# An antibody against a bacterial regulator, mutation by mutation

The starting design is an antibody Fv that lays its long CDR-H3 loop along a strand of the target, a predicted transcriptional regulator from bacteria. All structures and outcomes here are computed, and none is measured.

Target: MAIKRVVAWQIAQEMKAQHLSKTALAQKMHTSRAALNRLLDETDTSLTLTTLTSAAKALGKNLRIELA

Starting design: VH: QVQLVQSGAEVKKPGSSVKVSCKASGGSINDYDISWVRQAPGQGLEWMGWILPLLGLTNYAQKFQGRVIITADESSNTAYMELNSLKSEDTAVYYCAKSDISFKGLFTIQLDLYLDIWGQGTMVTVSS VL: DIVLTQTPLSLPVSLGDQASISCRSSQSLVYSNGNTYLHWYLQKPGQSPKLLIYKVSNRFSGVPDRFSGSGSGTDFTLKISRVEAEDLGVYFCSQVGSDFPSTFGAGTKLELK

Predicted structure:
């Protein structure tokens, strides 16, 4: 499974859990709604460390990269 | 099923640069991390650096810092290694190799970091 | 950088022999999560390296059970219970610890007497 699709799905689920709109999340991330739509688009494979970190922080979560 | 296919052999002069490609098939490059490892004739393996294409993260061995650039292009499903300011001691077979990445819980990416698929190697010869 | 010292550098054998290859690390390879990221590769003549053992003792898919890995901390061993012709080549240990770079041992050439 493509990692980007998992990330997009998890962000969407957390937005539902927190009752956050795309506009509200984009505001918390200090980004445009268009940039957030690209992050949430499961067909768009682009992802950056900055964008992922910003989304995690805006949702009150932590980005982690660890060894398996 | 997953294969890494590298570009062909290159003959270069000292002071020039080489860019080796590593195309993935049977899987998406964004599901891997890619290491570059070289082997001089009759010698052992030397790790040069690594990329996590999904996030654009790189790390280079100190020996190559400033001379090596590792990149990835999602649209072509290809990783690249560029080595600049070539010297005769850079004559080697250059390998790309992959490990899988996986997802654990919310916003956690796990790296295996053992190289399970290797490209066929690219001979780069540096001579005057 | 973490130095991996392999011994012996050359291991002459007869087919059917048991073979044992040592890999010693300049520092502990135990990661903060309790795992040890020491791996073994085989490079047959004219081929790319292939993964044999990952995380000390786990055989990779398709690797015969005559291969076994063991060790802890700084001392690691790869054993082949009965050497076959297809096992000839150069064996490398490799590490990736909590910090880059990944490093390799110098290799052990398994060859016929």
């Amino acid at each position: 499974m493509a990692i980007k699709r998992v990330v997009a799905w998890q962000i969407a689920q957390e937005m539902k859990a927190q009752h956050l709109s795309k506009t509200a999340l984009a505001q918390k991330m200090h980004t445009s709604r268009a940039a957030l739509n690209r992050l949430l688009d499961e067909t768009d494979t682009s992802l950056t460390l900055t964008t992922l970190t910003s989304a995690a922080k805006a949702l009150g979560k932590n980005l982690r990269i660890e060894l398996a | 099923q997953v294969q890494l296919v590298q570009s062909g052999a290159e003959v270069k002069k000292p002071g020039s640069s080489v860019k080796v490609s590593c195309k993935a098939s049977g899987g998406s490059i964004n599901d891997y991390d890619i290491s570059w490892v070289r082997q001089a004739p009759g010698q052992g393996l030397e790790w040069m650096g690594w990329i996590l294409p999904l996030l654009g993260l790189t790390n280079y061995a100190q020996k190559f810092q400033g001379r090596v650039i590792i990149t990835a292009d999602e649209s072509s499903n290809t990783a690249y290694m560029e080595l600049n300011s070539l010297k005769s001691e850079d004559t080697a077979v250059y390998y790309c190799a992959k490990s899988d990445i996986s997802f654990k819980g919310l916003f956690t990416i796990q790296l295996d970091l053992y190289l399970d698929i290797w490209g066929q190697g690219t001979m780069v010869t540096v001579s005057s | 950088d973490i130095v991996l010292t392999q011994t012996p550098l050359s291991l002459p054998v007869s087919l059917g022999d048991q073979a044992s290859i040592s890999c010693r690390s300049s520092q502990s390879l135990v990661y903060s999560n309790g795992n040890t990221y020491l791996h073994w590769y085989l490079q047959k003549p004219g081929q790319s390296p292939k993964l044999l053992i990952y995380k000390v003792s786990n055989r990779f898919s398709g690797v015969p059970d005559r291969f076994s890995g063991s060790g802890s901390g700084t001392d690691f061993t790869l054993k082949i219970s009965r050497v076959e012709a297809e096992d000839l080549g150069v064996y490398f240990c490799s590490q990736v610890g909590s910090d880059f770079p990944s490093t390799f041992g110098a290799g052990t050439k398994l060859e016929l007497k």

Antibody residues carry H: for the heavy chain or L: for the light chain, numbered sequentially along each. Target residues have no prefix.

H:F107, H:I109 and H:L111 form backbone hydrogen bonds with the target's R64, E66 and A68, while the H:F107 ring nestles among I11, L52, A56, L59 and K61. H:D31 and H:F103 meet the first helix, and CDR-H2 leucines cover L47 and L49. The light chain holds the target's C-terminal end.

## CDR-H3 and the neighboring loops

Step 1, H:F107R/H:L113I, is predicted to be harmful. Originally H:F107 fills a mostly nonpolar pocket and H:L113 rests on L67, but the variant has no reliable placement. Burying a charged arginine is a plausible cost, though the two mutations are not separated. The starting design stays.

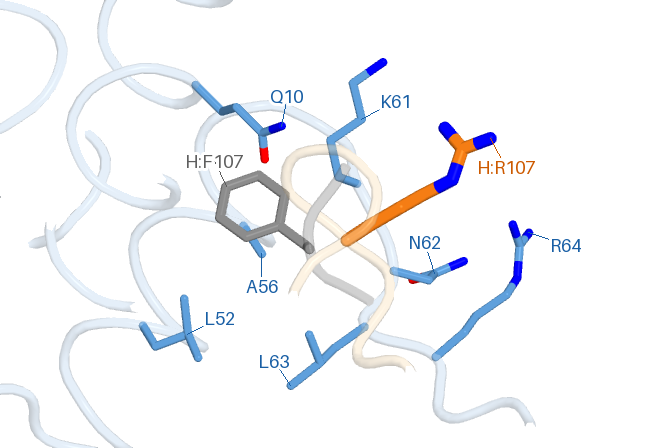
H:F107R near target L52, A56, K61 and R64, with the old side chain gray, the new one orange and target residues blue. Throughout, dashed lines are the polar contacts of just the one model drawn; the discussion ignores those that don't recur across predictions.

Step 2 tries H:D31Y/H:F103M/L:N33I, which is also predicted to be harmful and is dropped. Beforehand, H:D31 hydrogen-bonds to the I3 backbone, H:F103 lies against I3, V6 and V7, and L:N33 grazes L67. The new contacts are too uncertain to read, but the mutations may disturb the hold on the first helix.

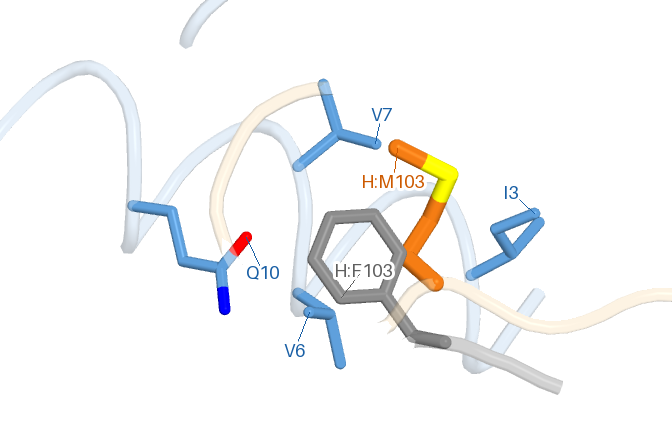
H:F103M beside target I3, V6, V7 and Q10.

In step 3, H:L106D/H:L111F is predicted to be helpful and becomes the best design so far. H:F111 keeps the backbone bonds and extends the leucine's packing from I65 to E66 and L67. H:D106 gives up packing on Q10 and K61 and only brushes the target. The ring's wider coverage of the strand is a likely benefit, although neither mutation is tested alone.

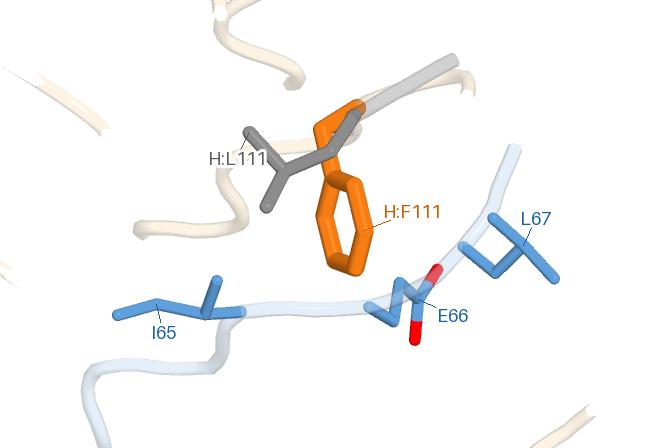
H:L111F along target I65, E66 and L67.

Step 4, H:D31I/H:L55E/H:F107Y, is predicted to be very harmful and is discarded. No dependable pose emerges. Isoleucine cannot make the aspartate's side-chain hydrogen bond to I3, glutamate brings charge to where H:L55 meets L49 and I65, and tyrosine adds a hydroxyl to the pocket-filling ring. Any of these could contribute.

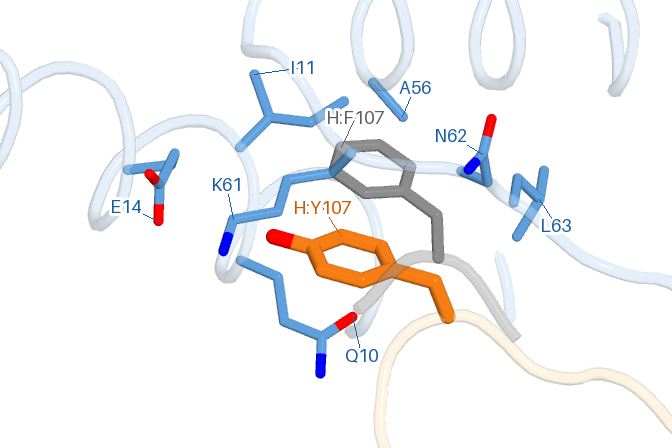
H:F107Y among target Q10, I11, E14, A56 and K61.

The mutations of step 5, H:D106W/H:F107I/H:Q110F, are predicted to be harmful and are not kept. They put bulk at a lightly touching position, replace the pocket's ring with a shorter branched chain, and remove the amide that hydrogen-bonds to E66. With the variant's placement uncertain, the cause stays open.

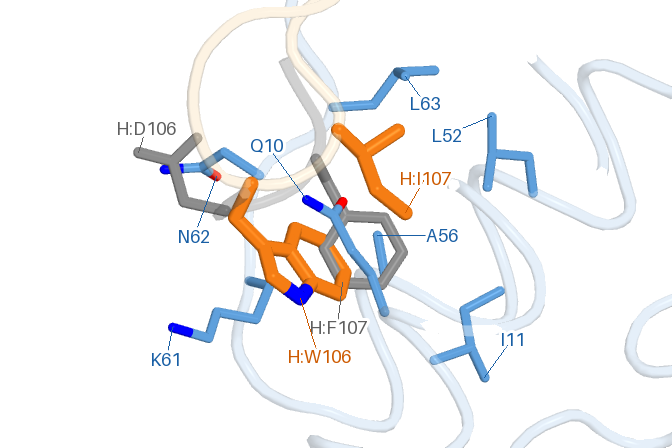
H:F107I and H:D106W with target Q10, I11, L52, A56 and K61.

## The hydrophobic patch and the strand's polar face

Step 6 introduces H:L55F/H:I101Q/H:T108S and is predicted to be harmful, so the step 3 design stands. H:F55 keeps L49 but trades I65 for T48, H:Q101 still meets I3, and H:S108 exchanges packing on R64 and E66 for a hydrogen bond to E66. New contacts appear at L63 and L67, but H:F107 loses L52 and H:F111 stops packing on E66 and L67. Poorer seating of those rings may outweigh the gains.

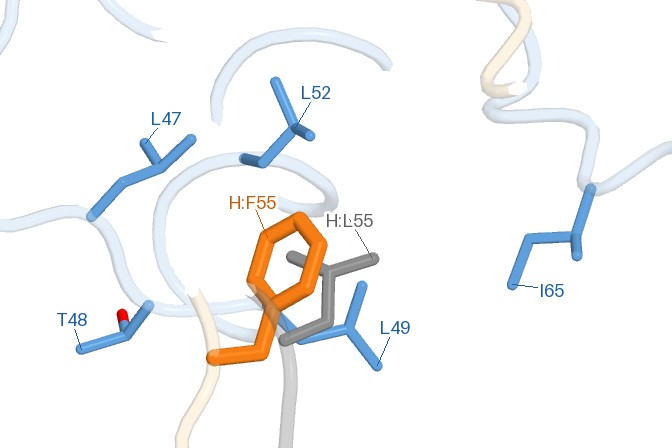
H:L55F near target L47, T48, L49 and I65.

H:L54F/H:Q110R, in step 7, is predicted to be harmless, but brings no clear gain and is not carried forward. Phenylalanine covers I3 and L47 just as leucine does. Arginine still lies against E66 and A68, without the glutamine's hydrogen bond. Contacts gained and lost elsewhere seem to cancel.

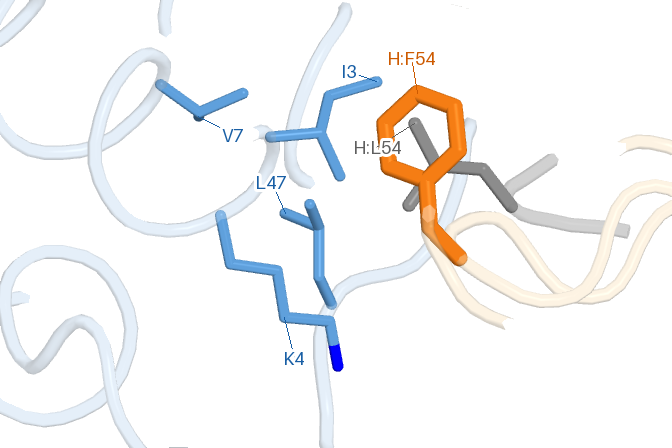
H:L54F beside target I3, K4, V7 and L47.

In step 8, H:D31G/H:L55M is predicted to be harmful and is set aside. Methionine retains L49 and I65 and also reaches L63. Glycine, however, loses both the aspartate's packing on A2 and I3 and its hydrogen bond. Backbone groups at the start of a helix often need an outside partner, so this loss is a plausible cause.

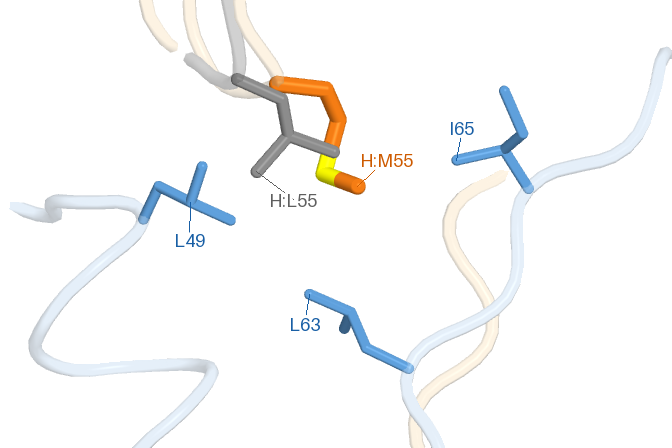
H:L55M with target L49, L63 and I65, the old binder overlaid on the new pose.

Step 9, H:T108E/H:D112V, is likewise predicted to be harmful and is dropped. H:E108 turns packing on R64 into a salt bridge and stays against E66, while H:V112 loses a faint contact with the target's tail. Nearby, H:Q110 lets go of E66, and H:F111 no longer packs on it. An attractive charge pair may not repay what its neighbors lose.

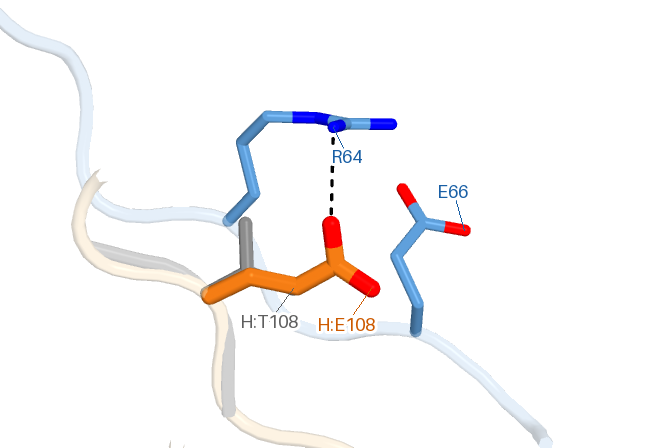
H:T108E next to target R64 and E66.

## The target's two ends

Step 10 makes H:G105F/L:K55Q, which is predicted to be harmless and leaves the best design so far unchanged. The added ring only skims Q10, as the glycine does. L:Q55 loses the lysine's hydrogen bond to the A68 backbone, while the H:K104 backbone gains one to Q10, perhaps an even trade.

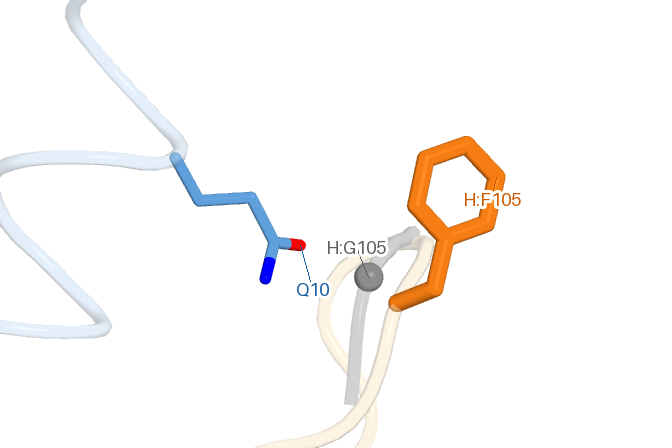
H:G105F beside target Q10.

In step 11, H:F107R/L:Y37F is predicted to be strongly harmful and is rejected. The complex cannot be modelled with confidence. Arginine again replaces the pocket's ring, and L:Y37, which packs against L67 and A68 and hydrogen-bonds to the A68 backbone, loses its hydroxyl. The pair may loosen both ends of the strand contact at once.

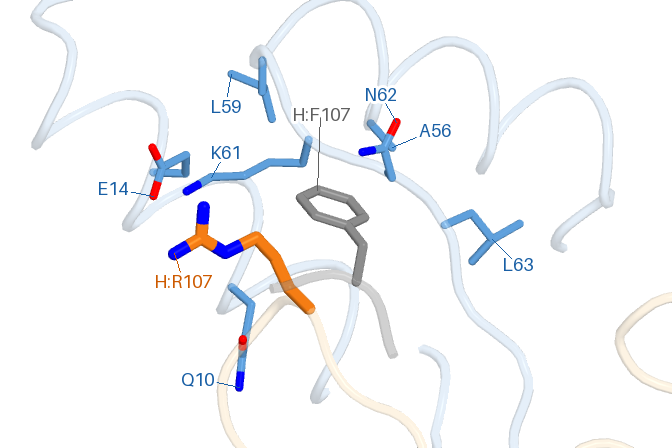
H:F107R near target Q10, E14, A56, L59 and K61, the variant overlaid on the earlier design's pose.

Step 12, H:D31K/H:L54V/H:L57I, is also predicted to be very harmful and is not kept. The original residues cover A2, I3, L47 and L49, while the variant has no trustworthy pose. Lysine may suit the partially positive start of a helix poorly, and the two beta-branched side chains may fit the patch less well than leucines.

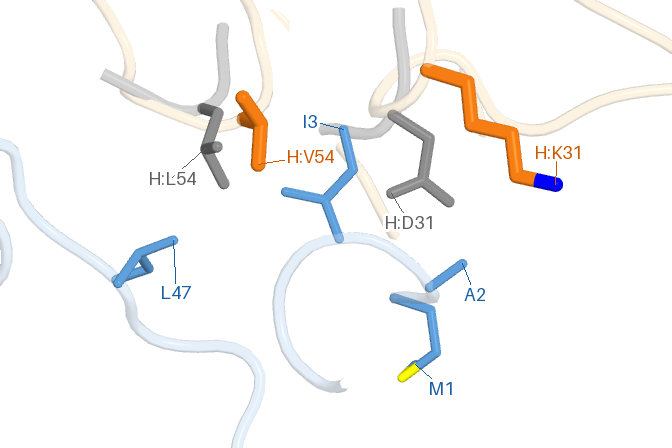
H:D31K and H:L54V with target M1, A2, I3 and L47.

## Along the C-terminal strand and around its edges

Step 13 brings H:D106G/H:F111I/L:S102I, predicted to be harmless but not adopted. H:I111 keeps the backbone bonds and the packing on I65 and L67, giving up only the packing on E66. H:G106 remains marginal, and L:I102, like the serine, makes no lasting contact. This suggests that a sizeable aliphatic side chain can stand in for the ring.

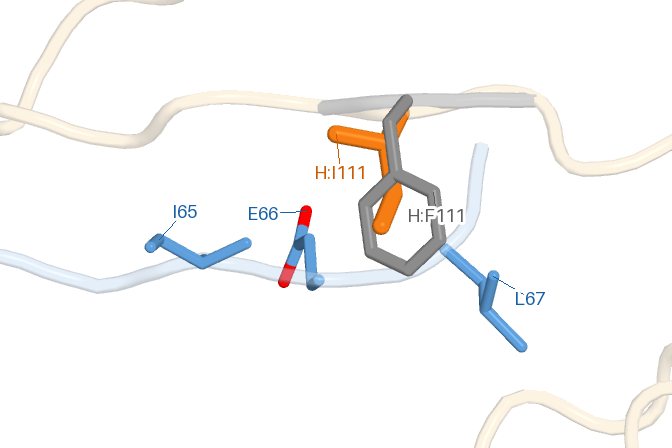
H:F111I along target I65, E66 and L67.

In step 14, H:K104H/H:Q110R/H:F111Y is predicted to be helpful, and all three mutations join the best design so far. H:R110 replaces a hydrogen bond to E66 with a salt bridge, H:Y111 preserves the phenylalanine's contacts, and H:H104 loses a slight touch on Q10. The charge pair may contribute, but the same arginine forms no bridge in step 7, so its value seems to depend on its surroundings.

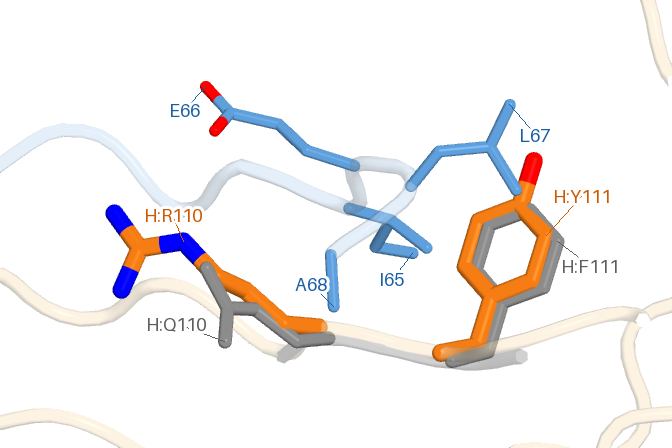
H:F111Y and H:Q110R with target I65, E66, L67 and A68.

H:L54Y/L:N35W, step 15, is predicted to be harmful and is discarded. Tyrosine adds K4 and V7 to the leucine's I3 and L47, while tryptophan loses the asparagine's light contact with A68. H:D31 stops packing on I3, and H:F103 trades L52 for I3. Crowding near the helix is possible, but the contacts do not clearly explain the result.

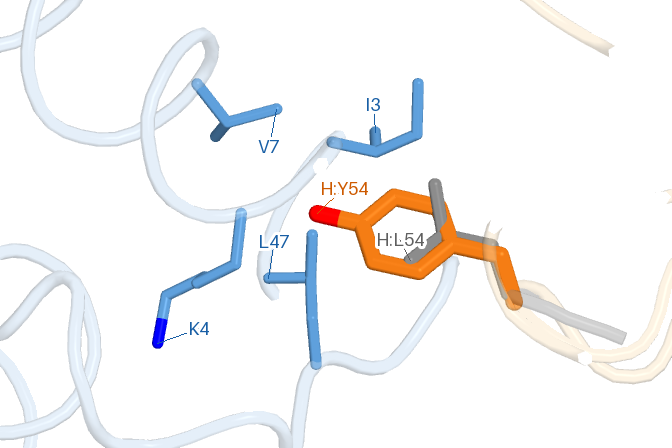
H:L54Y beside target I3, K4, V7 and L47.

Step 16, H:D106P/H:F107N/H:D112N, is predicted to be severely harmful and is dropped. Both aspartates touch the target only lightly, whereas H:F107 fills the pocket, and the variant settles into no convincing pose. A small polar asparagine would probably leave that pocket underfilled, and proline could distort the loop beside its backbone bond to R64.

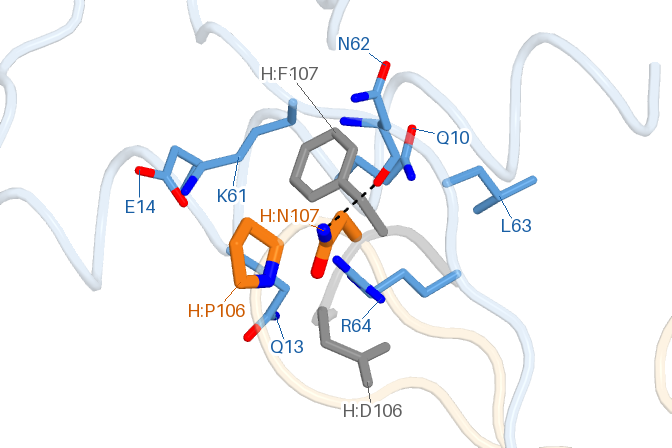
H:F107N and H:D106P near target Q10, K61, N62, L63 and R64.

In step 17, H:R110L/H:Y111V is predicted to be harmful, so the step 14 design stays. Leucine touches E66 but cannot form the salt bridge, and it loses A68. Valine keeps the backbone bonds and L67 but no longer packs against I65 or E66. Backbone pairing apparently needs support from the side chains.

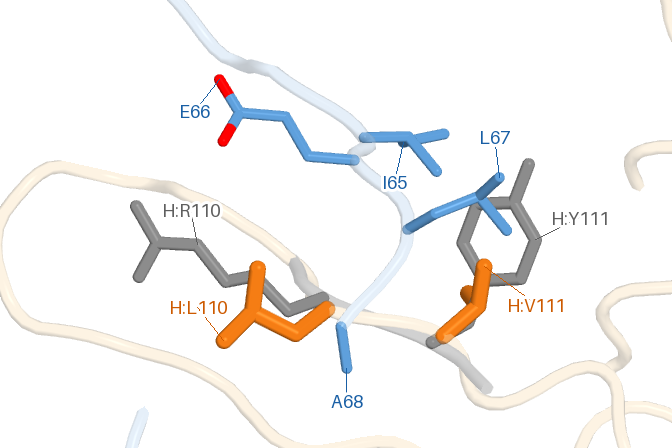
H:Y111V and H:R110L along target I65, E66, L67 and A68.

## Where CDR-H1 and CDR-H2 meet the target

Step 18, H:N30S/H:L55V, is predicted to be helpful and is kept. H:V55 holds L49 and shifts from L47 to T48, while H:S30 grazes I3 and K4 instead of I3 and T45. H:L52 and H:I109 gain packing on I65, and the framework residue H:E74 leaves T45 for a salt bridge with K4. The two smaller side chains may together let the antibody settle differently.

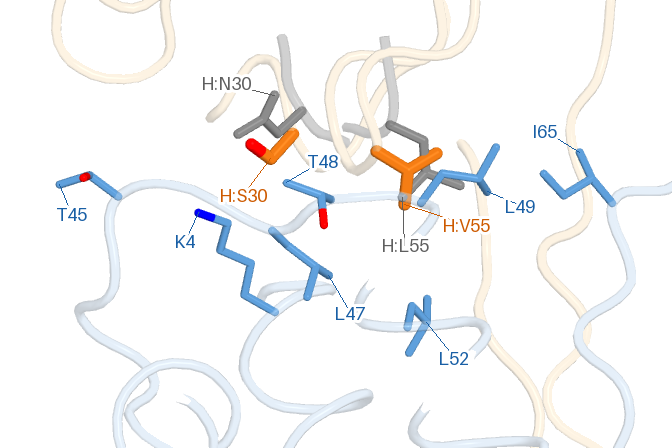
H:L55V and H:N30S with target K4, T45, L47, T48 and L49.

## The whole interface

The step 18 design is the overall best, carrying H:N30S/H:L55V/H:K104H/H:L106D/H:Q110R/H:L111Y and an unchanged light chain. It is predicted to be far better than the start, though confidence in its modelled interface is only moderate.

Final design: VH: QVQLVQSGAEVKKPGSSVKVSCKASGGSISDYDISWVRQAPGQGLEWMGWILPLVGLTNYAQKFQGRVIITADESSNTAYMELNSLKSEDTAVYYCAKSDISFHGDFTIRYDLYLDIWGQGTMVTVSS VL: DIVLTQTPLSLPVSLGDQASISCRSSQSLVYSNGNTYLHWYLQKPGQSPKLLIYKVSNRFSGVPDRFSGSGSGTDFTLKISRVEAEDLGVYFCSQVGSDFPSTFGAGTKLELK

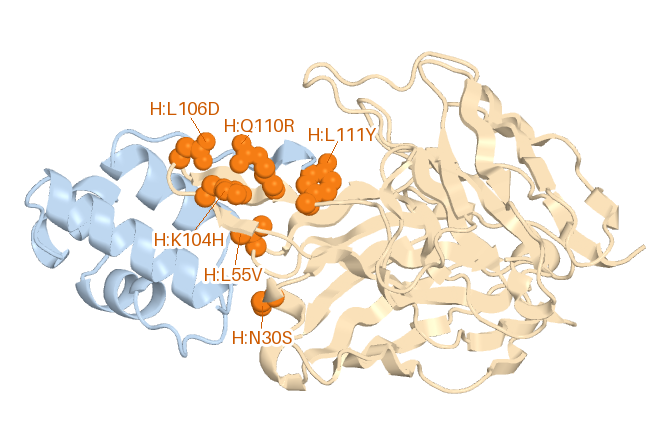
The final complex, with the target pale blue, the binder pale orange and side chains that differ from the start as orange spheres.

## What this target wants from a binder

The predictions favor a loop that pairs its backbone with R64, E66 and A68 and places a phenylalanine, H:F107, in the pocket by I11, A56 and L59. Every variant replacing that ring fares worse, though always alongside other mutations. Along the strand, they favor a side chain at H:111 that spans I65 and L67, such as tyrosine, phenylalanine or isoleucine, and a polar partner for E66 at H:110, arginine in the best design.

Elsewhere, the predictions favor keeping H:D31 against the I3 backbone, modest aliphatic residues at H:54 and H:55 over the patch from L47 to L49, and L:Y37 at the tail. H:105 and H:106 appear more tolerant. The changes to avoid, by these predictions, are charged or polar groups in the hydrophobic sites, and new contacts that come at the expense of the hold on the strand or the first helix.